# Sequence variants of a minibinder against a DUF1330 protein

The target is a bacterial DUF1330 domain-containing protein.

Target sequence: MINIISDRNPISSLEADMAAYVIGAIQSVNDPTAFSEYQNLALPTLAKYCGTVVIGSTKIEVADGNWSPTGMVVVEFETMAKAKEWYNSPDYNPLVLRRTASADSGVIFVDGD

Starting binder: SKHLEELLKLVKEILDAPFKEYKKAREKLIKYVEENGIKAEELKELIKEVRKRYSMDFDGGFLIAVNFVYNLILKLENQ

This is the structural model for those sequences.
């Protein structure tokens, strides 16, 4: 089978069952071209920290609450520490302003442990 | 590269897959990469074509597929 991805770290696969999540919620996009460029720059920064996009959707129905997201991205990391390392990294952190300038948006960390 | 069109077809399967089929679609790409000795440079060419042919959007297949190809590139570069 494919050894490149599946066999490297069997013990860390057991630890990866204790997941952390980064959730990006987009309320509105002010500048679609700039936001798309942010996404192009941000997407390659995840792999170094083992970040996996598990959801990206604009098919949002708000059931209740005082919020109105129009887009949602969920990224899974092995640990909260890795998620925060990615967010604060020189690779990703400079891109925060590009996101917030182009879209009314927020990012939260969710500890799945 | 002579693999580019097949790689694009396999990425499109990931892009278009319903949620429960993503794993199977990604495994097809992995298998092709392994069986044909695809190098990281070829996957970088693939990313450029995917971005040219398909709009960046929030709908899940694009982000999932492109993130997956970036993960493959990194794995191949770290061999």
């Amino acid at each position: 089978m494919i050894n490149i991805i599946s066999d490297r770290n069997p013990i860390s696969s057991l630890e990866a069952d204790m997941a952390a999540y980064v959730i990006g919620a987009i309320q509105s996009v002010n500048d679609p071209t700039a936001f798309s460029e942010y996404q192009n720059l941000a997407l390659p920064t995840l792999a170094k920290y083992c970040g996996t996009v598990v959801i990206g959707s604009t098919k949002i129905e708000v059931a209740d609450g005082n919020w109105s997201p129009t887009g949602m991205v969920v990224v899974e990391f092995e640990t909260m520490a890795k998620a925060k390392e990615w967010y604060n990294s020189p690779d990703y952190n400079p891109l925060v302003l590009r996101r917030t300038a182009s879209a009314d948006s927020g990012v939260i960390f969710v500890d799945g442990d | 590269s002579k693999h580019l069109e097949e790689l694009l077809k396999l990425v499109k399967e990931i892009l278009d897959a319903p949620f429960k089929e993503y794993k199977k679609a990604r495994e097809k790409l992995i298998k092709y990469v392994e069986e044909n000795g695809i190098k990281a440079e070829e996957l970088k060419e693939l990313i450029k074509e995917v971005r040219k042919r398909y709009s960046m959007d929030f709908d899940g297949g694009f982000l999932i597929a492109v993130n997956f190809v970036y993960n493959l590139i990194l794995k191949l570069e770290n061999q």

All structures and changes in binding here are computed predictions, not laboratory measurements.

## 1. M56F and N67T

Binder loop residue Met56 touches target Gln39 and Asn40. Binder Asn67, in helix 4, hydrogen-bonds to the target backbone at Gly51 and Val53. Are M56F and N67T together expected to increase affinity?

Prediction: No; a decrease is expected, so the starting design stays. The binder cannot be placed reliably. Threonine may be too short for those bonds, but either mutation could be responsible.

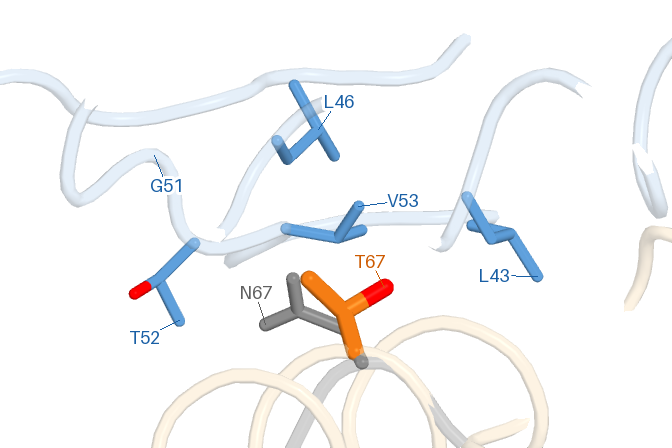
N67T near target Gly51, Thr52 and Val53, with the old side chain gray, the new one orange and target residues blue. The close-ups each come from a single predicted structure, whose polar contacts are dashed; some don't hold up in repeat predictions, and the text doesn't count them.

## 2. E34D

Binder Glu34, in helix 2, touches target Ile2 and hydrogen-bonds to its backbone. Is E34D better, worse or the same as the running best?

Prediction: About the same, and not kept. The shorter aspartate has no stable contact, while binder Asp59 gains a salt bridge to target Lys59.

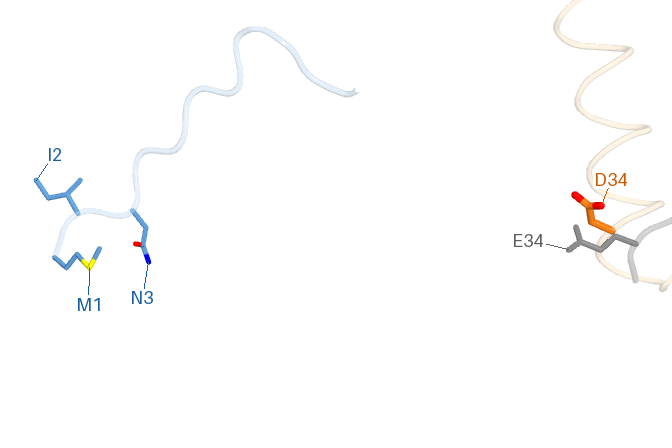
E34D beside target Met1, Ile2 and Asn3.

## 3. I30V and E34A

Binder Ile30, like Glu34 one turn along, rests against target Ile2. Would you label I30V with E34A a gain, a loss or neutral?

Prediction: Neutral, and not kept. Both smaller side chains lose their contacts, suggesting that touching the target's N-terminal loop here contributes little.

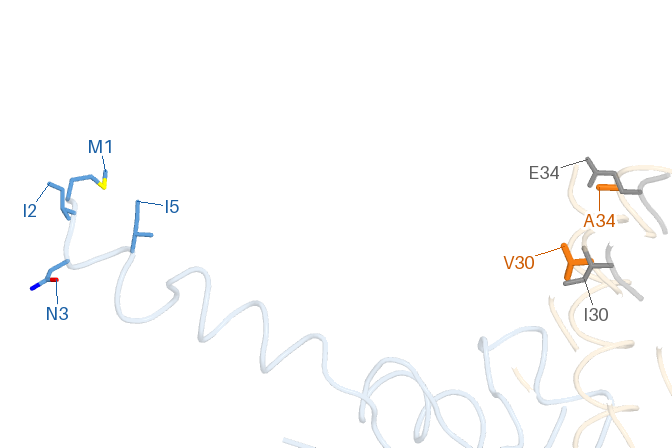
I30V and E34A near target Ile2 and Ile5.

## 4. D59N

Binder loop residue Asp59 hydrogen-bonds to target Thr58. Is D59N at least as good as the running best?

Prediction: Yes, it roughly matches it, without replacing it. Asparagine makes no lasting contact, and binder Met56 and Phe58 trade some contacts for target Pro32. The hydrogen bond appears dispensable.

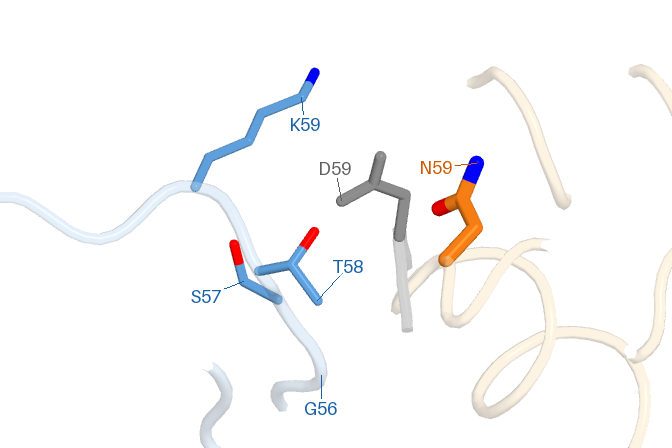
D59N beside target Thr58 and Lys59.

## 5. E34V

E34V removes the binder carboxylate that bonds to the backbone of target Ile2. Would you keep this variant or drop it?

Prediction: Either way; modelled binding hardly shifts, and the starting design stays. Valine loses the contact as harmlessly as aspartate and alanine do.

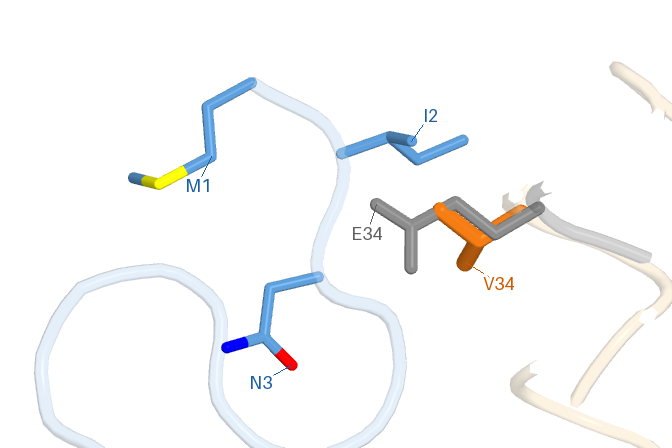
E34V near target Met1, Ile2 and Asn3.

## 6. L74Y

Binder Leu74, in helix 4, lies against target Ala47. Does L74Y improve predicted binding?

Prediction: Yes, greatly, and this becomes the running best. Tyrosine reaches both Ala47 and Lys48 of the target, and binder Asn71 gains a hydrogen bond to the backbone of target Gly51. The ring probably helps by covering more of the target helix.

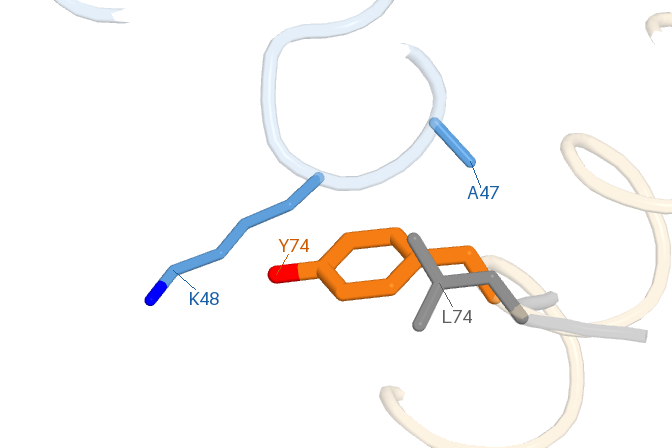
L74Y beside target Ala47 and Lys48.

## 7. R26L and I64L

Binder Arg26, in helix 2, grazes target Thr52, while binder Ile64, in helix 4, contacts target Val53 and Val54. Are R26L and I64L expected to raise affinity?

Prediction: No; a decrease is expected, and both are dropped. Binder Leu26 only brushes target Ile11, and binder Leu64 loses target Val54. Leucine's branching may fit that strand less well, though neither mutation is tested alone.

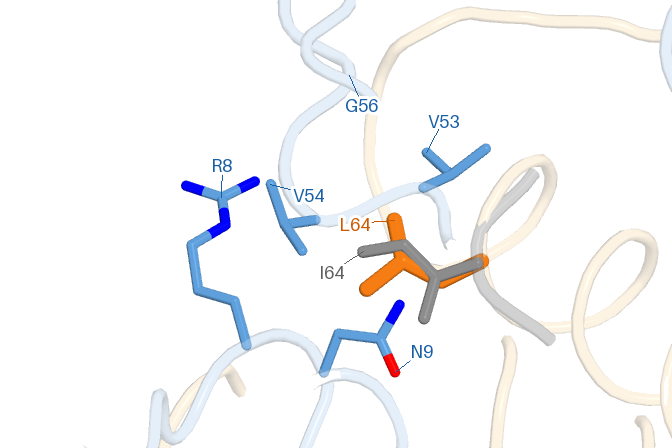
I64L beside target Val53 and Val54.

## 8. R51I

Binder Arg51, in helix 3, hydrogen-bonds to target Asn40. Is R51I better than the running best, worse or the same?

Prediction: Much the same, so arginine stays. Isoleucine leans on target Asn40 without a hydrogen bond, suggesting that the bond is optional.

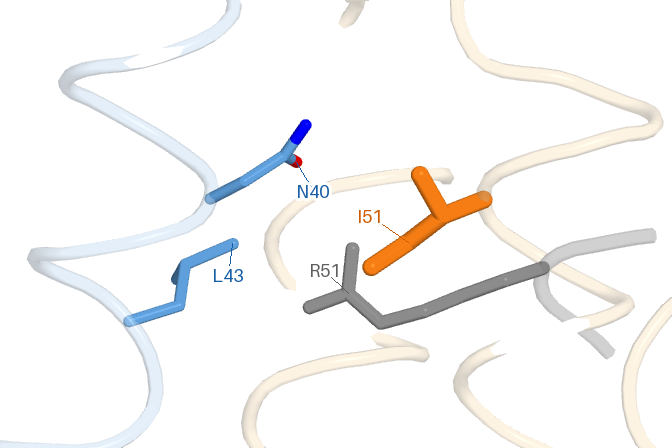
R51I near target Asn40 and Leu43.

## 9. Y74I

Binder Tyr74 covers target Ala47 and Lys48. Does Y74I count as a gain, a loss or neutral?

Prediction: A loss, so tyrosine stays. Like the original leucine, isoleucine reaches only target Ala47, which supports the idea that the ring's extra reach matters.

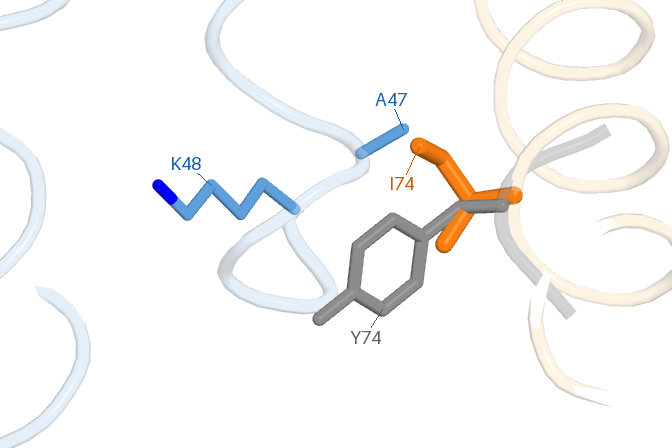
Y74I beside target Ala47 and Lys48.

## 10. R51M

R51M puts a flexible, nonpolar side chain where the binder hydrogen-bonds to target Asn40. With the running best as the bar, does this variant reach it?

Prediction: Yes, it draws about level, but is not adopted. Methionine only skims target Asn40, again implying that little depends on this bond.

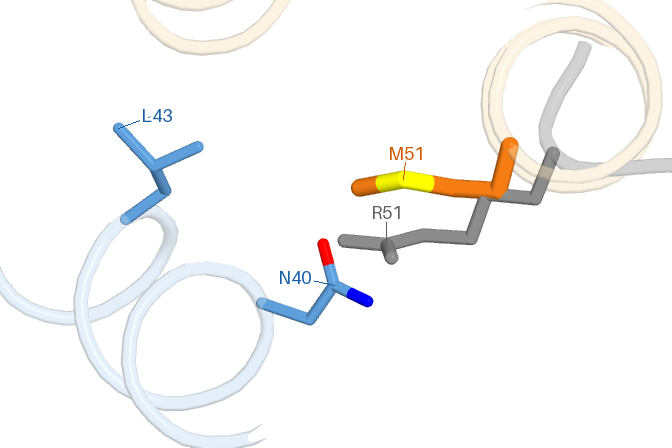
R51M near target Asn40 and Leu43.

## 11. Y70A

Binder Tyr70, in helix 4, sits against target Pro44. Should we keep Y70A or drop it?

Prediction: Drop it; computed binding suffers badly. Alanine loses the proline and scarcely reaches target Ala47. Aromatic rings stack well on proline, and removing this one probably leaves a gap.

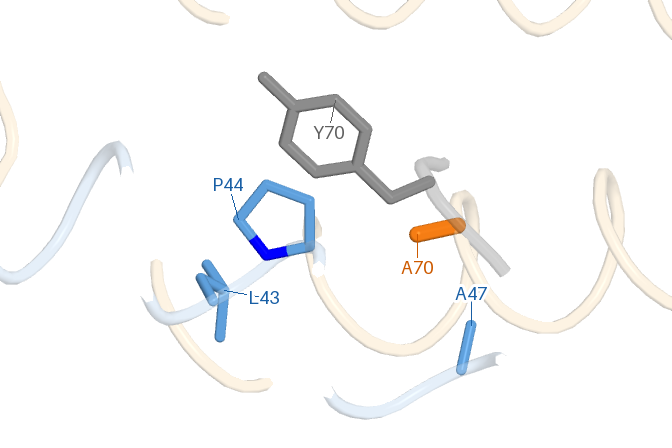
Y70A near target Leu43, Pro44 and Ala47.

## 12. V66L

Binder Val66, in helix 4, meets target Leu43. Does V66L improve modelled binding?

Prediction: No, it is roughly neutral, and valine stays. Leucine touches the same partner, so either hydrophobic side chain seems sufficient.

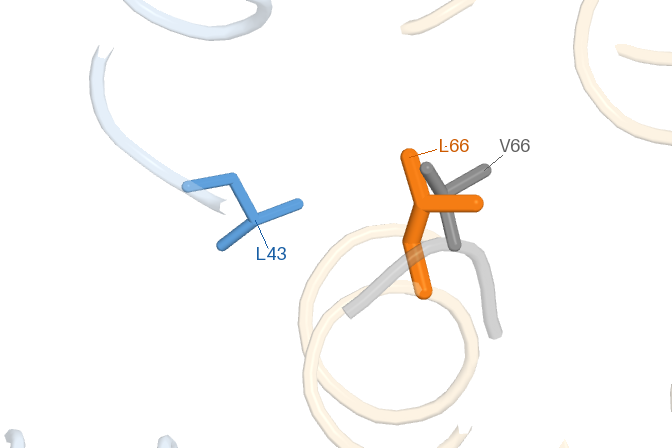
V66L beside target Leu43.

## 13. G60I

Binder Gly60, at the start of helix 4, lightly contacts target Gly56. Should we expect G60I to increase affinity?

Prediction: No; a large decrease is expected, and glycine stays. Isoleucine contacts target Ile26, Gly56, Gly71 and Val73, but the binder shifts, and its Phe58 loses target Ser57 and Thr58. The added bulk probably prevents a close approach, so more contacts need not mean a better fit.

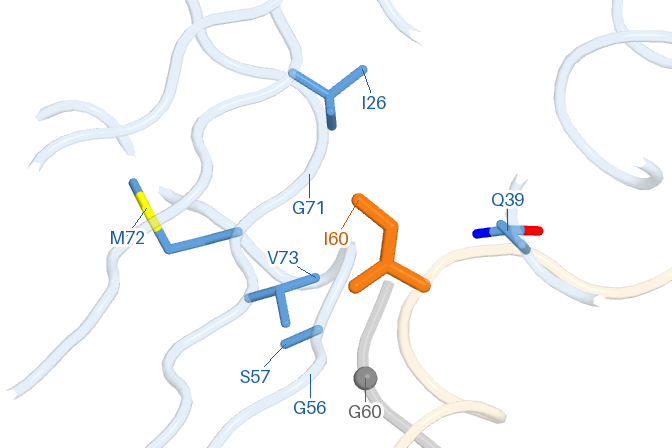
G60I near target Ile26, Gly56, Gly71 and Val73, with the old binder overlaid on the new pose.

## 14. D57M and F62Y

Neither Asp57 in the binder's loop nor Phe62 in its helix 4 consistently touches the target. Is D57M with F62Y better, worse or the same as the running best?

Prediction: Better, and both are carried forward. Methionine settles against target Val29, Pro32 and Phe35, while tyrosine hydrogen-bonds to target Asn40. That hydrophobic patch plausibly suits methionine better than a charged aspartate, and the added hydroxyl suits an amide partner, but their contributions cannot be separated.

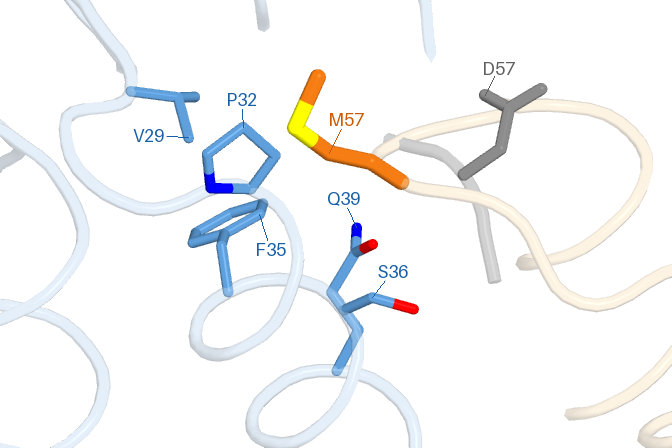
D57M near target Val29, Pro32 and Phe35, with the old binder overlaid on the new pose.

## 15. F58M and N67Q

Binder loop residue Phe58 nestles among target residues including Ile26, Phe35 and Val73. Binder Asn67 bonds to the target backbone at Gly51 and Val53. How would you label F58M with N67Q: gain, loss or neutral?

Prediction: Loss, and neither is kept. Glutamine preserves those bonds, but binder Met58 loses target Ser57 and Met72, along with its backbone bond to target Gln39. Binder Met57 also loses contacts. Looser loop packing is a plausible cause, though N67Q may contribute.

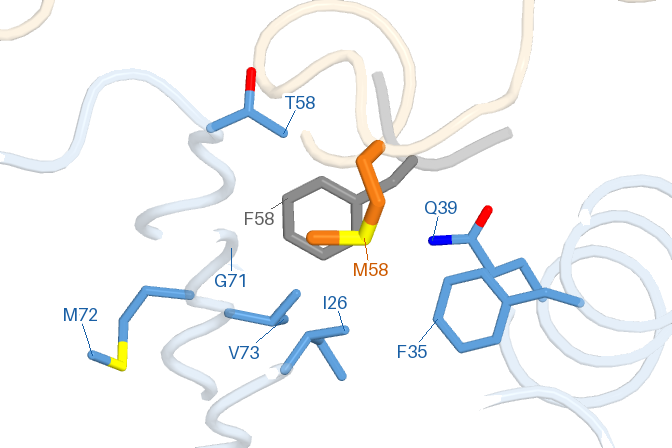
F58M among target Ile26, Phe35, Met72 and Val73.

## 16. N71Q

In the running best, binder Asn71 of helix 4 touches target Ala47. We need a variant at least as good; does N71Q qualify?

Prediction: Yes, it surpasses the running best and replaces it. Glutamine keeps that contact and hydrogen-bonds to target Thr52 and the backbone of target Gly51. Its extra methylene probably brings the amide within easier reach of both.

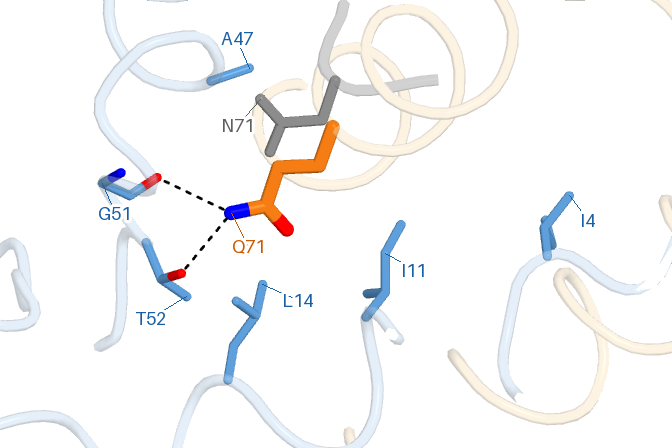
N71Q near target Ala47, Gly51 and Thr52.

## What the predictions favor

The best design overall carries D57M, F62Y, N71Q and L74Y, and is predicted to bind far better than the start, with a confidently modelled interface.

Final binder: SKHLEELLKLVKEILDAPFKEYKKAREKLIKYVEENGIKAEELKELIKEVRKRYSMMFDGGYLIAVNFVYQLIYKLENQ

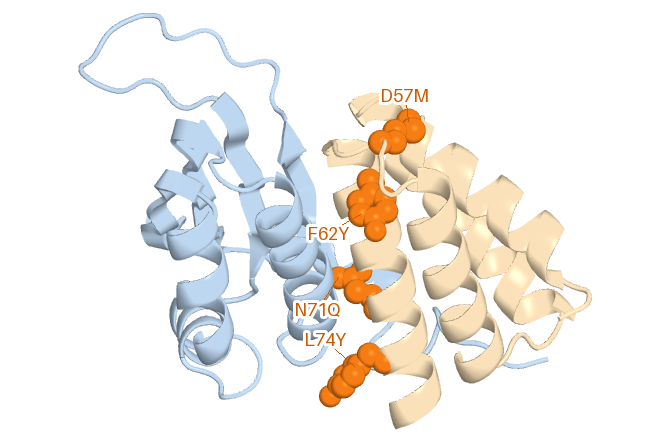
The final complex, with the target pale blue, the binder pale orange and the mutated side chains as orange spheres.

Binder helix 4 carries most of the interface. The predictions favor tyrosines at binder positions 70 and 74, covering target Pro44, Ala47 and Lys48, and aliphatic side chains at 63, 64 and 66, against target Leu43 and Val53. The amides of binder Asn67 and Gln71 supply hydrogen bonds along target Gly51 to Val53.

They also favor keeping binder Phe58 against target Phe35, and combining binder Met57 with Tyr62, although the methionine's contacts do not persist in the final model. Binder positions 30, 34, 51 and 59 tolerate the mutations tried, even when hydrogen bonds disappear.

The predictions argue most strongly against adding bulk at binder Gly60 or stripping the ring from Tyr70. They also disfavor leucine or isoleucine at binder position 74, and the pairs M56F with N67T, R26L with I64L, and F58M with N67Q.